Researcher: The target is a PRC-barrel domain-containing protein from Desulfitibacter.

Target sequence: MYKSNDLIGKPVISVDSGKQIGVIKDLICLWKEGLVKSLYLETGNIITKDDASVPISSFKKFAGDWVPLVTLEKLEELENQEEQYWTKCKGRKIVSNWGREIGFLTEICFSFPEGKIDHLEISDGLLKDFLNGREKILFRDIETFTENMIIIKEKLGGDT

Starting binder: NPKKVSDEEMDRHAQALSRKAQKGDGDEELLRKAAALVKAYLENPEAVDEADVEEMIRELEAD

The predicted pose of the binder on its target:
Amino acid sequence: MYKSNDLIGKPVISVDSGKQIGVIKDLICLWKEGLVKSLYLETGNIITKDDASVPISSFKKFAGDWVPLVTLEKLEELENQEEQYWTKCKGRKIVSNWGREIGFLTEICFSFPEGKIDHLEISDGLLKDFLNGREKILFRDIETFTENMIIIKEKLGGDT
Amino acid sequence: NPKKVSDEEMDRHAQALSRKAQKGDGDEELLRKAAALVKAYLENPEAVDEADVEEMIRELEAD
């Protein structure tokens, strides 16, 4: 499992040249599908290219560590859909479908190389009784993502 | 007793390559050779010799 904040800031290296081609600035997520689709690659002043998208499937994993190596043919143009950006969603308020305030989004945890979101991590501890002391929300327990909040399913009395 | 490179050793190689590339002072030929070992491993891990990877790590980490 990988956490969103472990990837932000990592350099991306071309396997064709061994040169750095950018830095991971963001994750591009299909929130309804629970999928990290691609990485936002900031190329900035490093190679004078425009910022790019790199599908998560373009990367390989070695023994437990992510190695951000990619072929240049995998770079794609960015689509201007900021609602898909992880950093646009980070810090968003989490509420139950009964209106209870639960906390704020701090991390998404996802599989590699599939990019499937397994769970969210949260902050701010008004939530311990609701979550039974847990600090994560399984993706299947999310009802919906809105522009301003994340709505989760609440079960009264320990209901599943 | 084959001297095949492990996933862990290739991870060390990739990390060394990444650090050298970030400095921006890398020998272009060294970086290309190092990247070629990663590419070869991705295509066929059994074709990559541990000794070649260890030597490349030493070169990448040399000043």

Modeller: All structures and effects on binding here are computed predictions, not measurements.

Researcher: The first trial is Glu28Arg. The binder's Glu28 forms a salt bridge with target Lys19. What happens?

Modeller: Predicted binding is greatly reduced, and no reliable pose emerges. Reversing the charge probably turns attraction to Lys19 into repulsion.

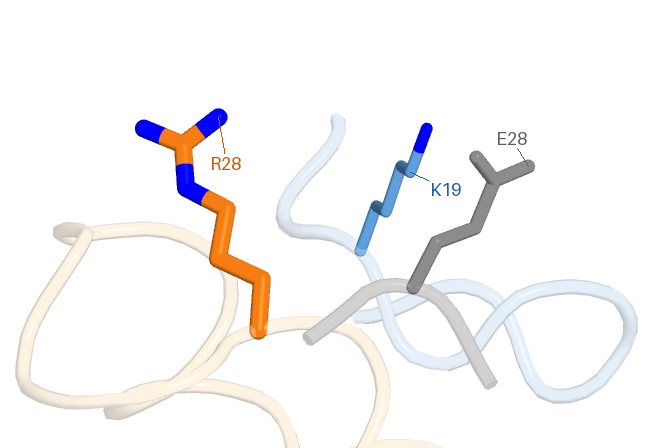
Glu28Arg overlaid on the earlier pose near target Lys19, with the old side chain gray, the new one orange and target residues blue. The close-ups each come from a single predicted structure, whose polar contacts are dashed; the text follows the consensus of the predictions, so the two can differ.

Researcher: What about Val38Ser? This valine in the binder's second helix rests against target Phe62 and Leu69.

Modeller: The modelled interaction gets much weaker, leaving the binder's placement uncertain. Small, polar serine likely covers this hydrophobic patch poorly.

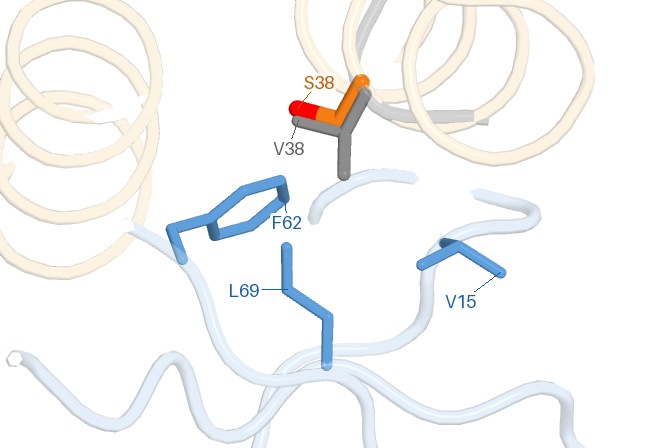
Val38Ser overlaid on the earlier pose, with target Val15, Phe62 and Leu69.

Researcher: Ser18Val changes a first-helix serine that only grazes target Pro11 and Ile13.

Modeller: Predicted binding is improved, and this becomes the parent sequence. Val18 nestles against target Ile13 and Pro68, so its branched hydrocarbon seems to fill a nonpolar space that serine leaves open.

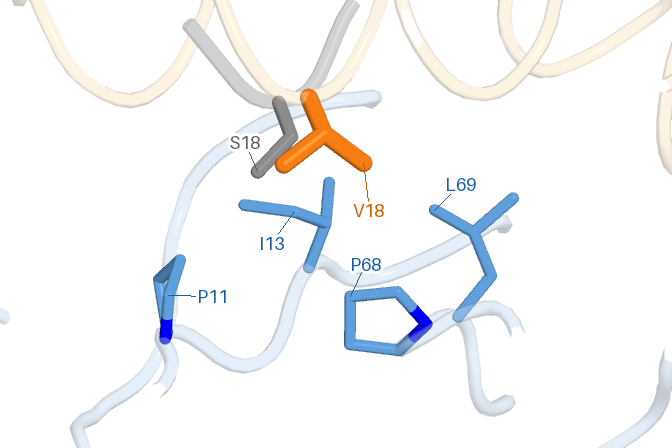
Ser18Val with target Pro11, Ile13, Pro68 and Leu69.

Researcher: And Val18Gln/Leu31Val? It replaces that valine along with binder Leu31, which lies against target Gly18.

Modeller: This is a far poorer predicted binder, with no dependable pose. Glutamine may spoil the nonpolar contact, and the shorter valine may not reach Gly18, but the effects can't be separated.

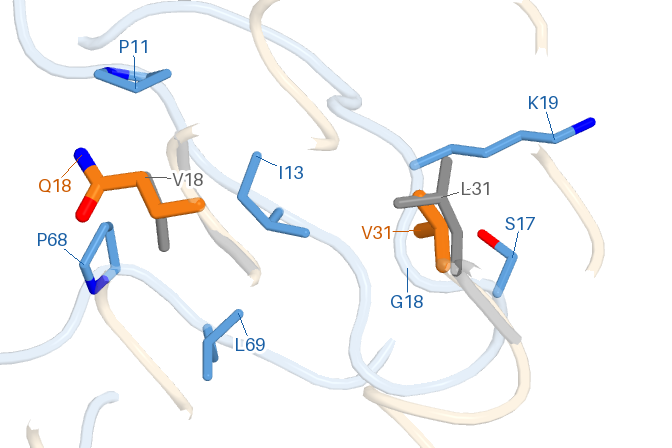
Val18Gln/Leu31Val overlaid on the earlier pose, with target residues including Ile13, Gly18 and Pro68.

Researcher: Next is Ala21Glu/Ala35Val. These binder alanines touch target Ile13 and Val15, respectively.

Modeller: The pair is predicted to weaken binding sharply, and the complex is uncertain. A charge beside Ile13 or extra bulk against Val15 could be responsible.

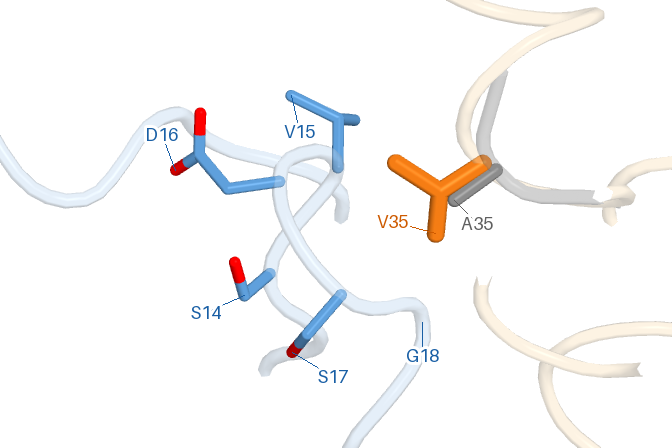
Ala35Val overlaid on the earlier pose, with target Ser14 through Gly18.

Researcher: How does Met10Trp/Ala21Thr fare? In the first helix, Met10 meets target Phe62, while Ala21 meets target Ile13.

Modeller: Predicted binding is reduced. Trp10 finds no lasting contact, while Thr21 hydrogen-bonds to the target's Gly18 backbone and touches its Lys19 and Gln20. Binder Asp7 trades contact with target Ala63 for a salt bridge to target Lys61, and binder Gln22 leaves target Pro11. The new polar contacts apparently don't repay the lost packing.

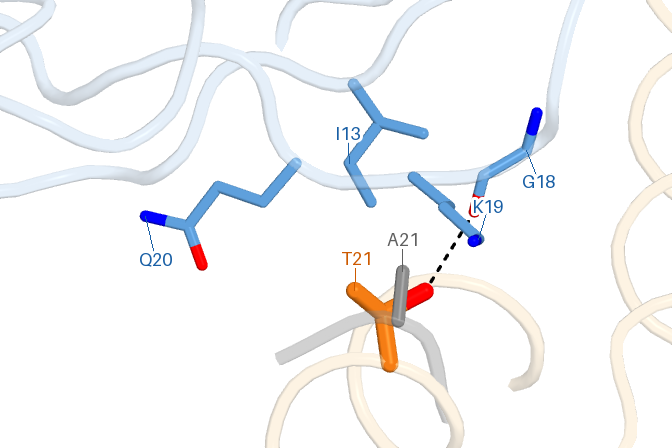
Ala21Thr with target Ile13, Gly18, Lys19 and Gln20.

Researcher: Ala14Arg alters a first-helix alanine that sits against target Phe62 and Val67.

Modeller: The modelled interaction gets weaker, with no trustworthy pose. A long, charged side chain probably fits badly against these hydrophobic residues.

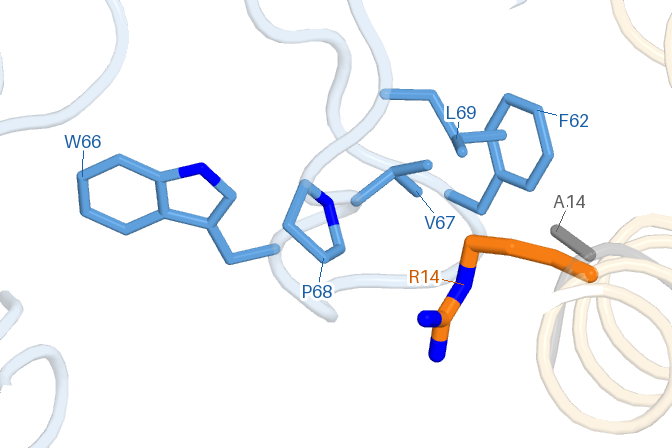
Ala14Arg with target Phe62 and Trp66 through Leu69.

Researcher: What of Arg32Gln? The backbone of binder Arg32 hydrogen-bonds to that of target Ser17.

Modeller: Predicted binding is essentially unchanged, so the parent sequence keeps arginine. Gln32 rests against Ser17. Since the original bond uses only backbone atoms, the side chain may matter little.

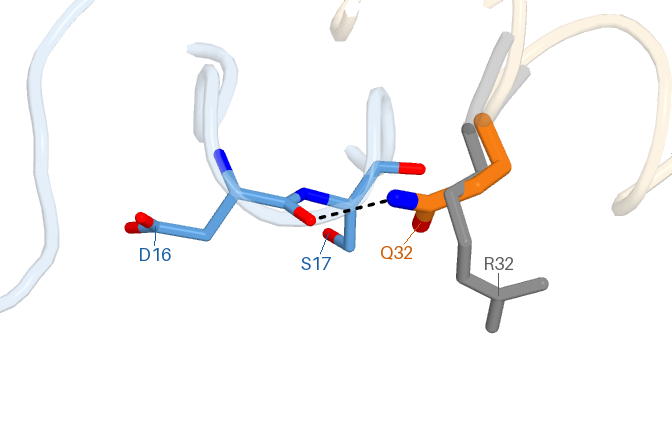
Arg32Gln with target Asp16 and Ser17.

Researcher: Now Ala35Val comes alone, where the second helix meets target Val15.

Modeller: It is predicted to weaken binding greatly, and the binder has no clear placement. This mutation is therefore damaging even without Ala21Glu, probably because the helix lies too close to the target loop for a branched side chain.

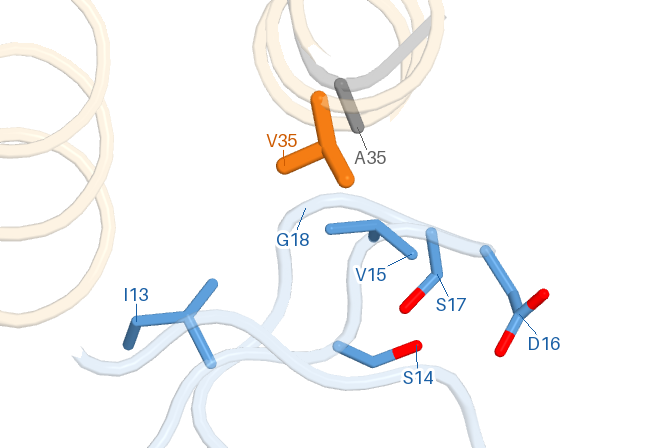
Ala35Val overlaid on the earlier pose, with target Ile13 through Gly18.

Researcher: What does Ala14Gly/Leu42His do? Binder Ala14 touches target Phe62 and Val67, and binder Leu42 lies against target Lys60 and Phe62.

Modeller: Predicted binding is reduced, and the pose is in doubt. Glycine removes a methyl group from the hydrophobic contact and can loosen a helix, while histidine may pack less well than leucine. Either could explain the loss.

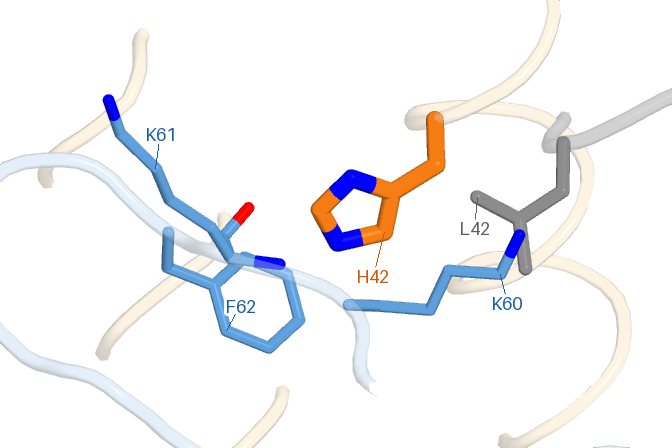
Leu42His with target Lys60, Lys61 and Phe62.

Researcher: And Ala35Leu, back at the binder alanine that meets target Val15?

Modeller: That gives a much poorer predicted binder, again without a reliable pose. Leucine and valine are both hydrophobic but larger than alanine, which suggests that size is the limit.

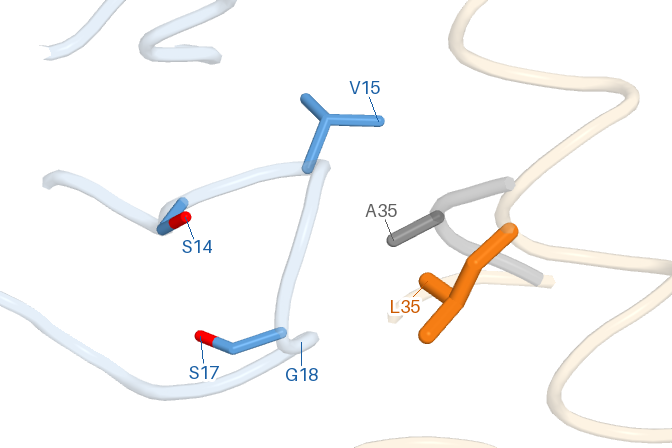
Ala35Leu with target Ser14, Val15, Ser17 and Gly18.

Researcher: Glu28Leu/Leu42His changes the binder's salt-bridge partner for target Lys19, along with the leucine beside target Lys60 and Phe62.

Modeller: The modelled interaction gets far weaker, and no convincing complex forms. Leucine cannot pair with the charge of Lys19, so both replacements of Glu28 point to the value of that bridge, though His42 may share the blame here.

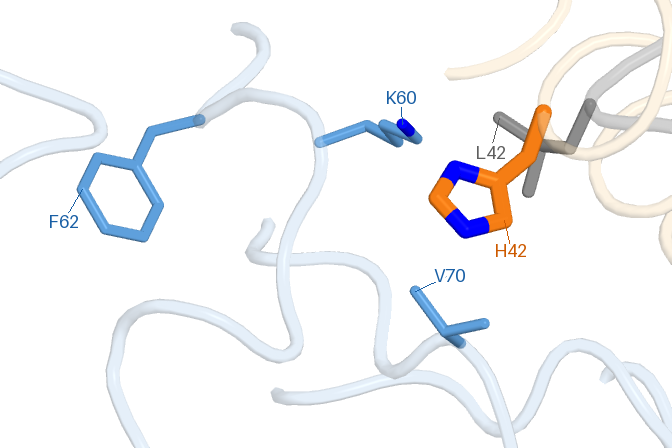
Leu42His with target Lys60, Phe62 and Val70.

Researcher: How about Asp11Phe? Binder Asp11 touches target Phe62 and sits near another negative charge, target Asp65.

Modeller: Predicted binding is sharply reduced, with the binder's position unresolved. Removing a like charge might be expected to help, so the contacts don't readily explain this. The ring may simply be too bulky beside the target loop.

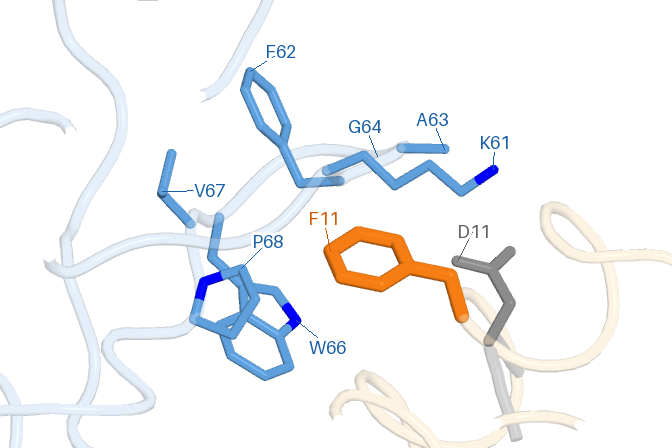
Asp11Phe with target residues including Phe62, Ala63 and Trp66.

Researcher: Gln22Ser shortens a first-helix side chain that rests on target Pro11.

Modeller: It is predicted to strengthen binding and joins the parent sequence. Ser22 also rests on Pro11, so the contacts offer no clear reason. Perhaps the shorter side chain gives up less freedom of movement in making that contact.

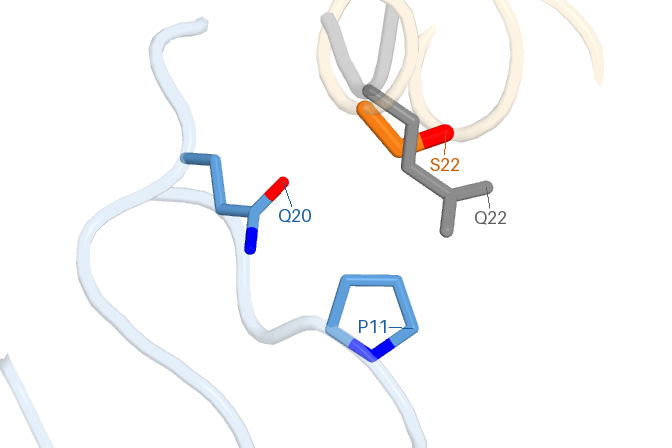
Gln22Ser with target Pro11 and Gln20.

Researcher: Met56Leu is in the binder's third helix, where the methionine has no persistent contact with the target.

Modeller: Predicted binding stays about the same, and the parent sequence retains methionine. Leu56 doesn't engage the target either. Binder Asp11 loses contact with target Phe62, and binder Arg32 loses its backbone bond to target Ser17, apparently at little cost.

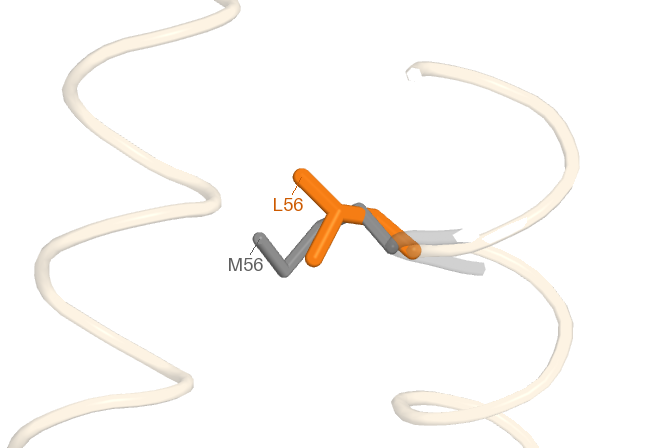
Met56Leu, with no target residue near enough to be drawn.

Researcher: What happens with Lys20Arg/Leu42Asp? Binder Lys20 has no regular target partner, while Leu42 touches target Lys60 and Phe62.

Modeller: The modelled interaction gets stronger, and both mutations enter the parent sequence. Asp42 forms a salt bridge with Lys60, Arg20 remains without a partner, and binder Asp11 now touches target Asp65. The new charge pair is the likeliest reason, although neither mutation is tested alone.

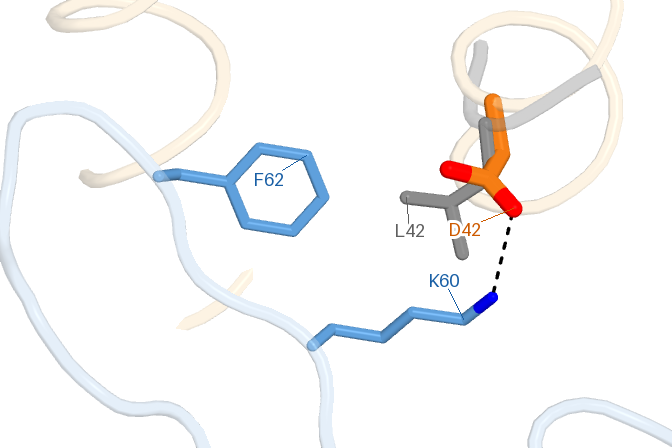
Leu42Asp with target Lys60 and Phe62.

Researcher: Next comes Asp7Pro/Tyr41Ser. Binder Asp7 touches target Phe62 and Ala63 and hydrogen-bonds to the latter's backbone. Binder Tyr41 also leans on Phe62.

Modeller: The result is a far poorer predicted binder that cannot be placed reliably. Proline lacks aspartate's hydrogen-bonding group and may distort the helix, while serine takes an aromatic ring away from Phe62. Both could contribute.

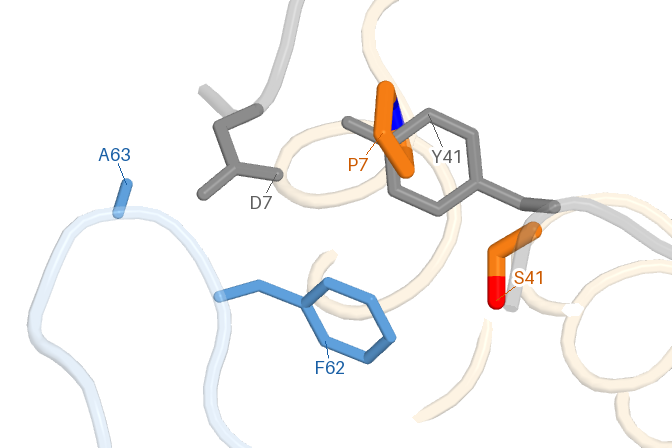
Asp7Pro/Tyr41Ser overlaid on the earlier pose, with target Phe62 and Ala63.

Researcher: And Glu28Arg/Val38Leu? The binder's glutamate pairs with target Lys19, and its valine meets target Phe62 and Leu69.

Modeller: Together they are predicted to weaken binding greatly, with no credible pose. Glu28Arg does that by itself in the first trial, so the charge reversal is probably enough, and this says little about leucine at position 38.

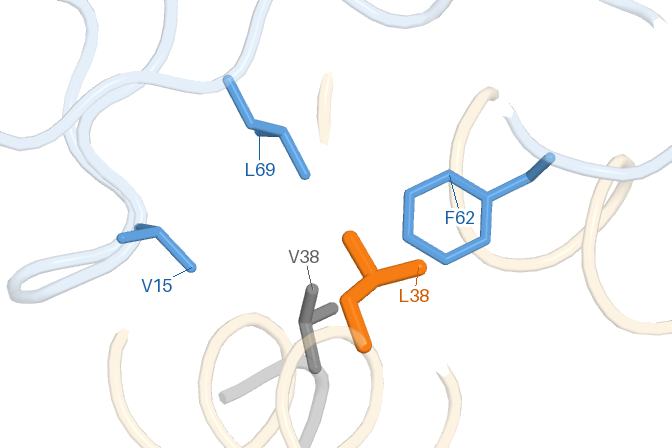
Val38Leu with target Val15, Phe62 and Leu69.

Researcher: Asp7Glu/Lys39Arg keeps both charges. Binder Asp7 contacts target Phe62 and Ala63, with a hydrogen bond to the Ala63 backbone, and binder Lys39 forms a salt bridge with target Asp16.

Modeller: Predicted binding is improved, and the pair is carried forward. Glu7 keeps the contacts with Ala63 but not Phe62. In place of the salt bridge, Arg39 hydrogen-bonds to the backbone of target Val15 and Asp16 and lies against Val15. Arginine's several hydrogen-bond donors may grip this loop better, but the gain could come from either mutation.

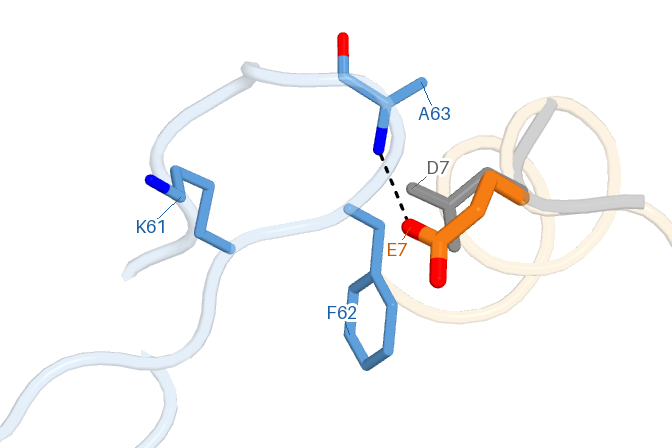
Asp7Glu with target Lys61, Phe62 and Ala63.

Researcher: Which design is best overall?

Modeller: The one carrying Asp7Glu/Ser18Val/Lys20Arg/Gln22Ser/Lys39Arg/Leu42Asp. It is a far better predicted binder than the start, and its interface is modelled with confidence.

Final binder: NPKKVSEEEMDRHAQALVRRASKGDGDEELLRKAAALVRAYDENPEAVDEADVEEMIRELEAD

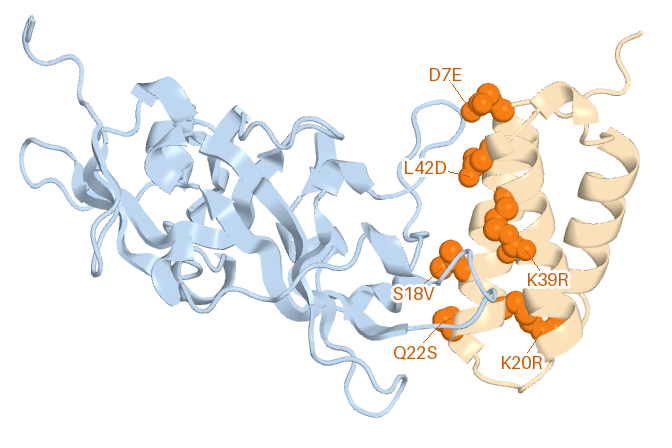
The whole final complex, with the target pale blue, the binder pale orange and the side chains that differ from the start as orange spheres.

Researcher: So what does this target want from a binder?

Modeller: The predictions favor two helices presenting a closely fitted nonpolar face. Binder Val18 covers target Ile13, Pro68 and Leu69, binder Val38 meets Leu69 too, and binder Met10, Ala14 and Tyr41 gather around target Phe62. Small side chains suit several binder positions: alanine at 14 and 35, probably also at 21, and serine at 22.

Around that face, they favor acidic residues at binder positions 28 and 42, opposite target Lys19 and Lys60, with binder Glu7 and Arg39 hydrogen-bonding to the backbone of the target's loops. The support for positions 7, 39 and 42 comes only from paired mutations.

On the binder, the predictions argue against a positive charge at 28, added bulk at 35, arginine at 14, phenylalanine at 11 and a small polar residue at 38.